The target was a bacterial co-chaperone DjlA N-terminal domain-containing protein.

Target sequence (residues cited without a prefix): MNEQTSAIIRALVPVAWADGEFADKEREVLDALLDAYEATEEEKAALRDYAKEKRTLDDINLQDLSAADRRVLLQLAVLVSFADGEQHAAESKLLSELVTKLKIPADEAKSVMAEAEARAKKNLKLL

Starting antibody Fv (heavy chain H: and light chain L:, each numbered sequentially): VH: QVQLVQSGAEVKKPGASVKVSCKASGYNFAYSGIHWVRQAPGQGLEWMGYIININGIEKYNEKFKGKATMTSDTSASTAYMELSSLRSDDTAVYYCARKGDEYSALAYWGQGTTVTVSS VL: DIVMTQSPSTLSASVGDRVTITCKASQSINKFLAWYQQKPGKAPKLLISDASTLQSGVPSRFSGSGSGTEFTLTISSLQPDDFATYFCQQPHSYPWTFGQGTKLEIK

Predicted starting complex, target first:
Amino acid sequence: MNEQTSAIIRALVPVAWADGEFADKEREVLDALLDAYEATEEEKAALRDYAKEKRTLDDINLQDLSAADRRVLLQLAVLVSFADGEQHAAESKLLSELVTKLKIPADEAKSVMAEAEARAKKNLKLL
Amino acid sequence: QVQLVQSGAEVKKPGASVKVSCKASGYNFAYSGIHWVRQAPGQGLEWMGYIININGIEKYNEKFKGKATMTSDTSASTAYMELSSLRSDDTAVYYCARKGDEYSALAYWGQGTTVTVSS
Amino acid sequence: DIVMTQSPSTLSASVGDRVTITCKASQSINKFLAWYQQKPGKAPKLLISDASTLQSGVPSRFSGSGSGTEFTLTISSLQPDDFATYFCQQPHSYPWTFGQGTKLEIK
């Protein structure tokens, strides 16, 4: 992975932890993303070590994320929120908090999330 | 429990094509990739590539580009591998497999599909 | 491509023997090496991941060690169920590659 992609994926760990647990299904989504972005085994191992400790949205380092990176992060966060087959109210609230943290304008966030939700639902409908 | 069940044996003539299926159960098919591995008679194992449904990502071993086409049908939780322009040296057992959690080794395997190419 | 070379290609041993199979990578693969067991007509079975992590349900007489370019699989006291072909495999870099296999035969 390049540094930009690595920074985005690393920021997903706090997102996955932010509802208090990093569930097995969220780990599966994260592993799939690492494979899709062609992470090395060293990069995967480093990310798993980073994920061993509980994280919060305050652990996201905004200096590592361009405006475009933050939109990609939001897209991936939506995919993670559907890891167990559906998005619950707590996860929807978490995504609203993430939008605020990432300083994404509300109209752009709505568009980004709507597209990501459609993709996530299409993938999950097949269960 | 993770389970991978493959389609049955195929006998084909040179020049034909074959499509092997791999039906998955016991996990979220959309988020875990299916790897394909071949084993020619009396030979070792060769990794052919993988497909992941989350974004339709495919990775091929260069040796099999143009020979193999990997696809999936997420509504059926089924991965497919199609071999084109079959030759006698395509005779092999073809396995689908899934990696384990938190490591990249192949923890779950289908039973294998024997493809025999003969004139 | 990373070449994985196993030795020996064939090993004859008796029940109760201590057996060691080696695997050499053509370049460093850190700890990212797997061992598989395969019996005739069956799919491979994962024994060990990350050089030394024993998979659930695999007997404790199996162990793995090594890092970098040299790795070993050890069976401390061979049982009748252990006669099979063993493969090492690196999932460190694409394409993933396997060793040529070691056939473990009853003496």
């Amino acid at each position: 992975m390049n540094e930009q992609t690595s920074a985005i994926i690393r920021a997903l760990v706090p997102v996955a932890w932010a509802d208090g647990e990093f569930a097995d299904k969220e780990r599966e989504v994260l592993d799939a993303l690492l494979d899709a972005y062609e992470a090395t085994e060293e990069e995967k191992a480093a990310l798993r070590d980073y994920a061993k400790e509980k994280r919060t949205l305050d652990d996201i380092n905004l200096q590592d994320l361009s405006a475009a990176d933050r939109r990609v992060l939001l897209q991936l966060a939506v995919l993670v929120s559907f890891a167990d087959g559906e998005q619950h109210a707590a996860e929807s609230k978490l995504l609203s908090e993430l939008v605020t943290k990432l300083k994404i304008p509300a109209d752009e966030a709505k568009s980004v999330m709507a597209e990501a939700e459609a993709r996530a639902k299409k993938n999950l409908k097949l269960l | 429990q993770v389970q991978l069940v493959q389609s049955g044996a195929e006998v084909k003539k040179p020049g034909a094509s074959v499509k092997v299926s791999c039906k998955a159960s016991g996990y979220n098919f959309a988020y875990s990739g299916i790897h394909w591995v071949r084993q020619a008679p009396g030979q070792g194992l060769e990794w052919m590539g993988y497909i992941i449904n989350i974004n339709g990502i495919e990775k091929y071993n260069e040796k099999f580009k143009g020979k193999a086409t990997m696809t999936s049908d997420t509504s059926a939780s089924t991965a497919y591998m199609e071999l084109s322009s079959l030759r006698s040296d395509d005779t092999a057992v073809y396995y689908c497999a899934r990696k384990g959690d938190e490591y990249s080794a192949l923890a779950y395997w289908g039973q294998g599909t024997t493809v025999t190419v003969s004139s | 491509d990373i070449v994985m070379t196993q030795s020996p290609s064939t090993l004859s041993a008796s029940v109760g023997d201590r057996v060691t199979i080696t695997c050499k990578a053509s370049q460093s693969i850190n700890k990212f090496l797997a061992w598989y067991q395969q019996k005739p007509g069956k799919a491979p079975k994962l024994l060990i991941s990350d050089a030394s992590t024993l998979q659930s349900g695999v007997p404790s007489r199996f162990s793995g060690s090594g890092s970098g370019t040299e790795f070993t699989l050890t069976i401390s006291s061979l049982q009748p169920d252990d006669f099979a072909t063993y493969f090492c495999q690196q999932p460190h870099s694409y394409p993933w590659t396997f060793g040529q296999g070691t056939k473990l035969e009853i003496k």

All structures and binding effects here came from computation, not measurement.

The first candidate carried H:Tyr103His in CDR-H3, where the tyrosine grazed Arg48. Against the starting sequence, it likely won on binding, and it became the parent sequence. The histidine stayed just as marginal to Arg48, so the contacts did not explain the gain.

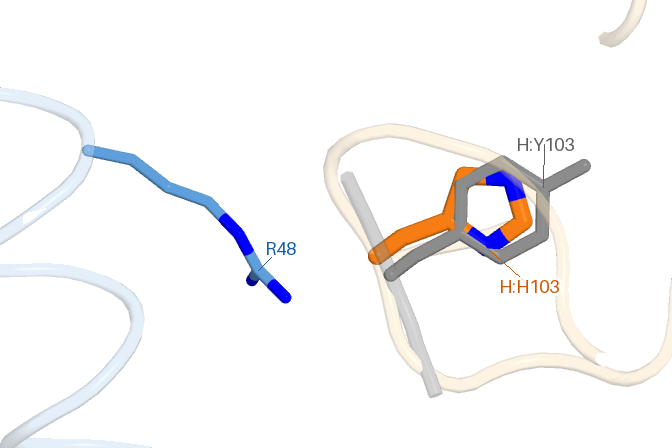
H:Tyr103His beside Arg48, with the old side chain gray, the new one orange and target residues blue. Here and below, any dashes link polar atoms that lie close in one sampled model; the text goes by what most predictions agree on, which may be fewer bonds.

Next came H:Ser104Met + L:Phe32Thr. The serine had hydrogen-bonded to Glu41, and the phenylalanine had rested against Glu41, Glu42 and Ala45. The predicted outcome was a large loss of affinity. No reliable pose emerged. Disturbing both contacts with this helix was a plausible cause, though their shares could not be separated.

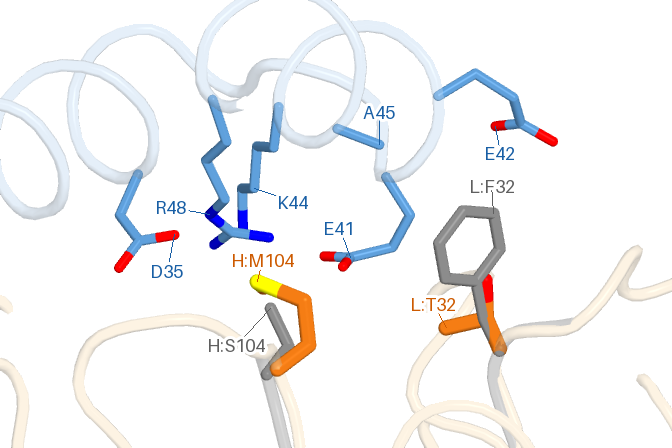
H:Ser104Met + L:Phe32Thr laid onto the parent's pose, near Glu41, Glu42 and Ala45.

H:Asn28Phe + H:Glu102Trp replaced a CDR-H1 asparagine that brushed Glu28 and Ala83, and a CDR-H3 glutamate salt-bridged to Arg27. For binding, the pair was modelled as beneficial, and both were kept. H:Phe28 lay against Gly85, while H:Trp102 contacted Phe22, Arg27, Leu30, Asp31 and Arg48, with a backbone hydrogen bond to Asp31. Elsewhere, H:Arg98 formed a salt bridge with Glu28, as did H:Lys99 with Asp35, although that lysine also neared the like-charged Lys44. Burial of the broad indole may have outweighed the lost charge pair, but neither change was tested alone.

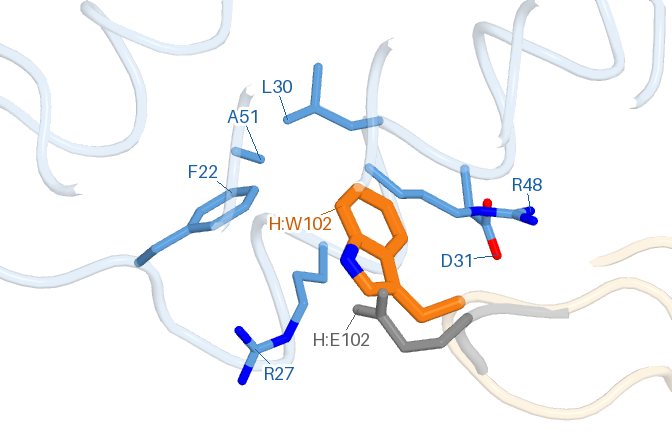
H:Glu102Trp among Phe22, Arg27, Leu30, Asp31 and Arg48.

H:Asp101Glu lengthened an acidic side chain lying close to Glu28. The candidate was expected to equal the parent sequence in binding and was set aside. H:Asn55 picked up a contact with Ala36, but H:Glu101 remained near Glu28, presumably preserving any repulsion.

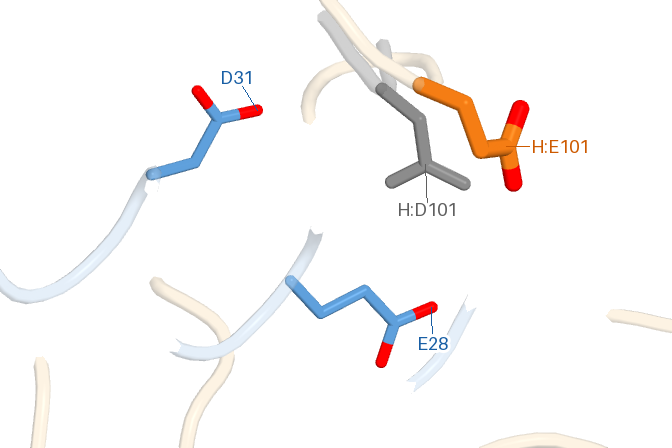
H:Asp101Glu near Glu28 and Asp31.

L:Phe32Leu exchanged the CDR-L1 ring covering Glu41, Glu42 and Ala45 for a branched side chain. Against the parent sequence, it likely lost on binding by a wide margin. Leucine reached only Glu41. Hydrophobicity alone seemed insufficient where a flat ring had spanned a turn of helix.

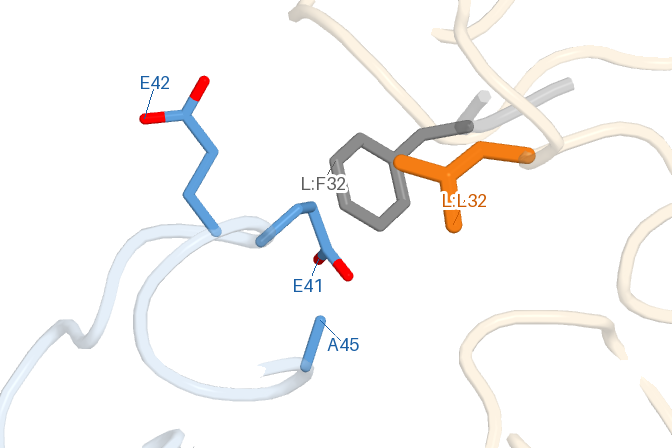
L:Phe32Leu facing Glu41, Glu42 and Ala45.

H:Tyr31Trp + H:Asp101His altered a tyrosine seated on Val29 and Leu79 and the aspartate near Glu28. The prediction was no change in affinity, and neither was retained. H:Trp31 added contacts with Glu28 and Leu124 and a hydrogen bond to the Ala83 backbone. H:His101 met Asp24 and hydrogen-bonded to Glu28. These extra contacts did not explain the tie, and opposing effects of the two changes remained possible.

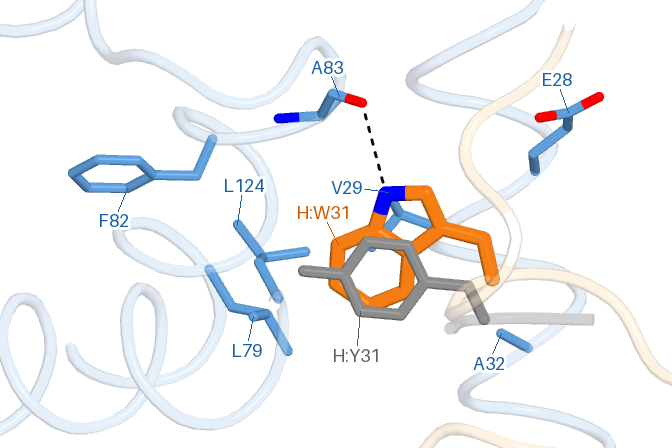
H:Tyr31Trp with Glu28, Val29, Leu79, Ala83 and Leu124.

H:Phe28Tyr added a hydroxyl to the ring lying on Gly85. It was computed to be neutral for binding, so phenylalanine stayed. Tyrosine touched Lys25, Ala83, Asp84 and Gly85 and hydrogen-bonded to the backbone of the last two. Those bonds may only have repaid the cost of displacing water.

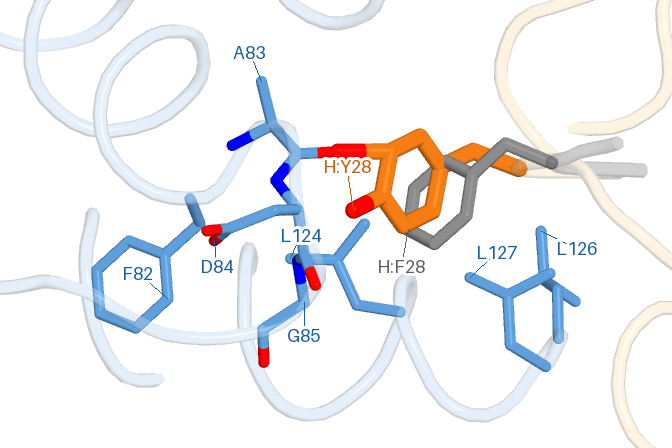
H:Phe28Tyr beside Ala83, Asp84 and Gly85.

H:Arg98Thr replaced the arginine salt-bridged to Glu28. This candidate was expected to match the parent sequence in binding and was not adopted. Threonine made no consistent target contact, but H:Ala30 met Asn123, and H:Asn55 contacted Ala36 and hydrogen-bonded to its backbone. Perhaps these compensated, or the bridge had contributed little.

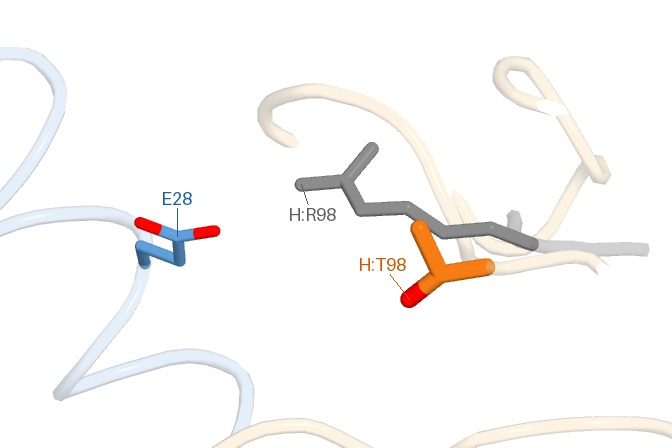
H:Arg98Thr near Glu28.

H:Ile57Lys put a charge in CDR-H2, where isoleucine had leaned on Ala36. It likely beat the parent sequence on binding and was carried forward. Lysine only skimmed Glu38, while H:Asn55 took up contact with Ala36. Attraction to this acidic stretch could have helped, although no salt bridge appeared.

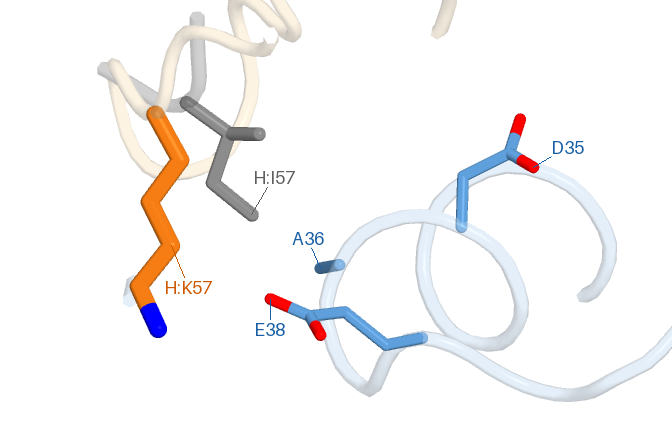
H:Ile57Lys with Asp35, Ala36 and Glu38.

L:Pro91Asn changed a CDR-L3 proline in faint contact with Glu41. Predicted affinity was essentially unchanged, and the parent sequence stood. Asparagine engaged Glu41 just as faintly, probably too little to matter.

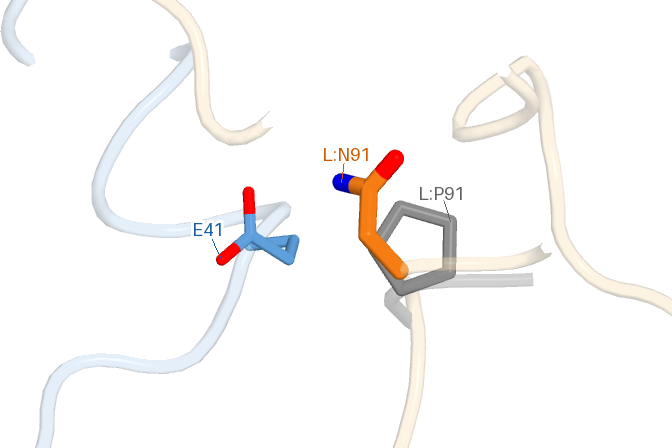
L:Pro91Asn near Glu41.

H:Trp102Glu + L:Asn30Arg replaced the tryptophan lying on Phe22, Arg27 and Arg48, and an asparagine hydrogen-bonded to Glu42. For binding, the pair was predicted to be strongly detrimental. L:Arg30 formed a salt bridge with Glu42, but H:Glu102 scarcely reached Asp31 and Arg48. The pose shifted, parting H:Ile54 from Ala32 and H:Asn55 from Ala36. Lost indole packing was the likelier cause, though the arginine's effect was not isolated.

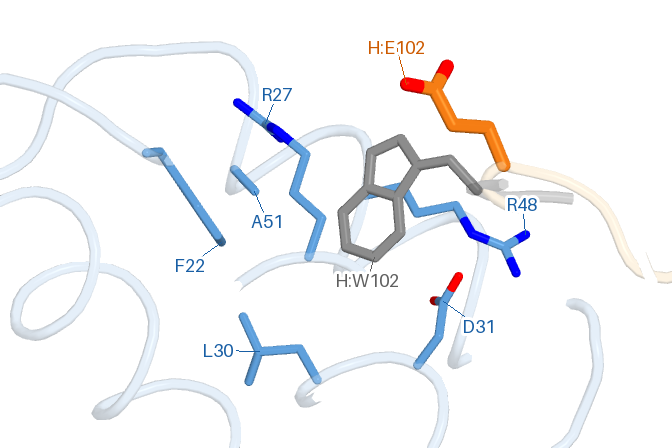
H:Trp102Glu among Phe22, Arg27, Asp31 and Arg48.

H:Phe28Asn + H:Trp102Gly exchanged the ring on Gly85 and the indole on Phe22, Arg27 and Arg48 for smaller residues. The candidate was expected to fall short of the parent sequence in binding. H:Asn28 found no stable partner, and H:Gly102 made only a backbone hydrogen bond to Arg48. H:Tyr31 also lost its hydrogen bond to the Phe82 backbone, and H:Asp101 its salt bridge with Arg27. Vacating the tryptophan's site again seemed a plausible contributor.

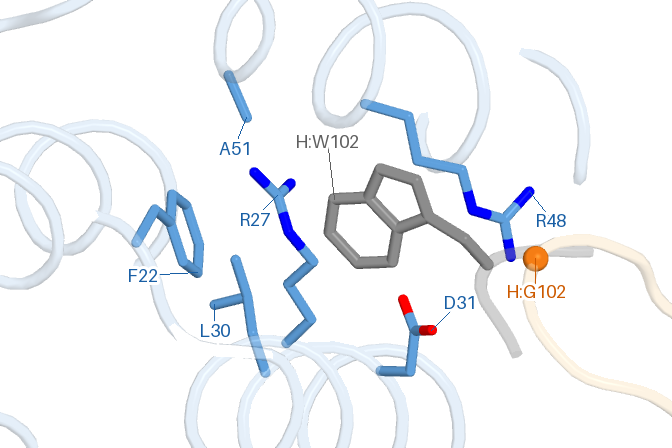
H:Trp102Gly with Phe22, Arg27, Asp31 and Arg48.

H:Phe28Asn + H:Ile52Leu + L:Pro91Tyr changed residues that, respectively, rested on Gly85, rested on Asp35 and grazed Glu41. Against the parent sequence, the combination likely won on binding, and all three were kept. H:Asn28 hydrogen-bonded to Asn123, H:Leu52 stayed on Asp35, and L:Tyr91 pressed against Glu41. H:Ile54 gained Leu126, while H:Tyr31 released Phe82 and Ala83, and H:Asn55 released Ala36. Fuller coverage of Glu41 may have helped, but no single change could be credited.

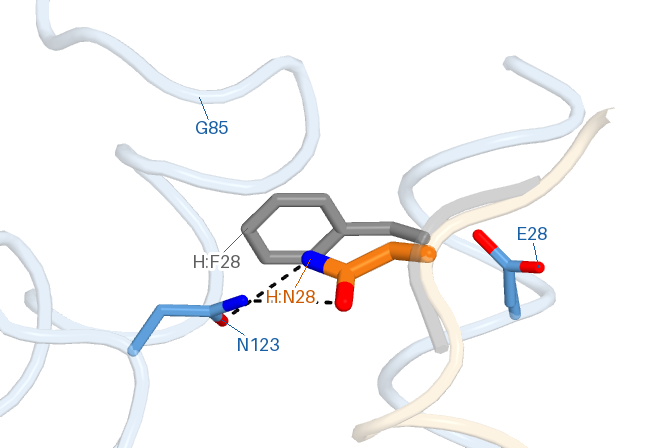
H:Phe28Asn with Glu28, Gly85 and Asn123.

H:Trp102Tyr substituted another aromatic for the indole contacting Phe22, Arg27, Leu30, Asp31 and Arg48. It was modelled as severely detrimental to binding. Tyrosine held only Arg27, through packing and a hydrogen bond, and the links from H:Asn28 to Asn123 and H:Arg98 to Glu28 disappeared. The site appeared to suit the indole's particular shape. Size alone seemed an incomplete explanation, since the glycine candidate had lost less, albeit in a different background.

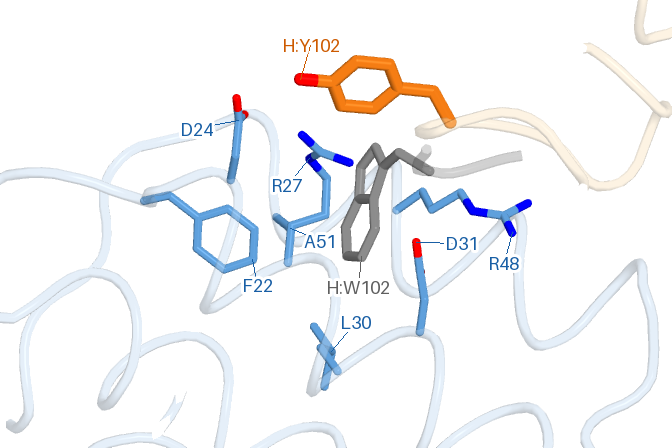
H:Trp102Tyr among Phe22, Arg27, Leu30, Asp31 and Arg48.

The top-ranked candidate differed from the start by H:Ile52Leu + H:Ile57Lys + H:Glu102Trp + H:Tyr103His + L:Pro91Tyr. It was predicted to bind far better, with a confidently modelled interface.

Final sequence: VH: QVQLVQSGAEVKKPGASVKVSCKASGYNFAYSGIHWVRQAPGQGLEWMGYILNINGKEKYNEKFKGKATMTSDTSASTAYMELSSLRSDDTAVYYCARKGDWHSALAYWGQGTTVTVSS VL: DIVMTQSPSTLSASVGDRVTITCKASQSINKFLAWYQQKPGKAPKLLISDASTLQSGVPSRFSGSGSGTEFTLTISSLQPDDFATYFCQQYHSYPWTFGQGTKLEIK

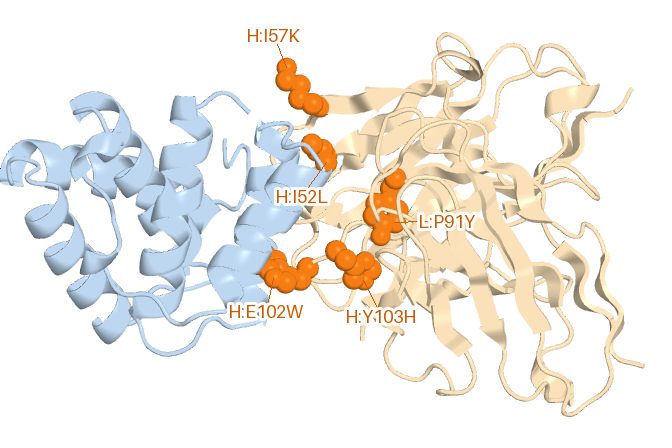
The final complex, with the target pale blue, the binder pale orange and side chains differing from the start as orange spheres.

Overall, the predictions favored two aromatic anchors: H:Trp102 against Phe22, Arg27, Leu30, Asp31 and Arg48, and L:Phe32 across Glu41, Glu42 and Ala45. They also favored H:His103, a positive H:Lys57 near Glu38 and, as a group, H:Asn28, H:Leu52 and L:Tyr91. In the final model, H:Tyr31 and H:Ile54 supplied largely hydrophobic packing around Val29, Ala32, Leu79 and Leu126. H:Lys99 paired with Asp35, while polar H:Ser104 and L:His92 hydrogen-bonded to Glu41 and Glu42, though none of these supporting positions was tested alone. Extra hydrogen bonds from CDR-H1 did not reliably raise predicted affinity, and the H:Arg98 salt bridge appeared dispensable. The changes to avoid were replacements of either anchor, even seemingly conservative ones such as H:Trp102Tyr or L:Phe32Leu.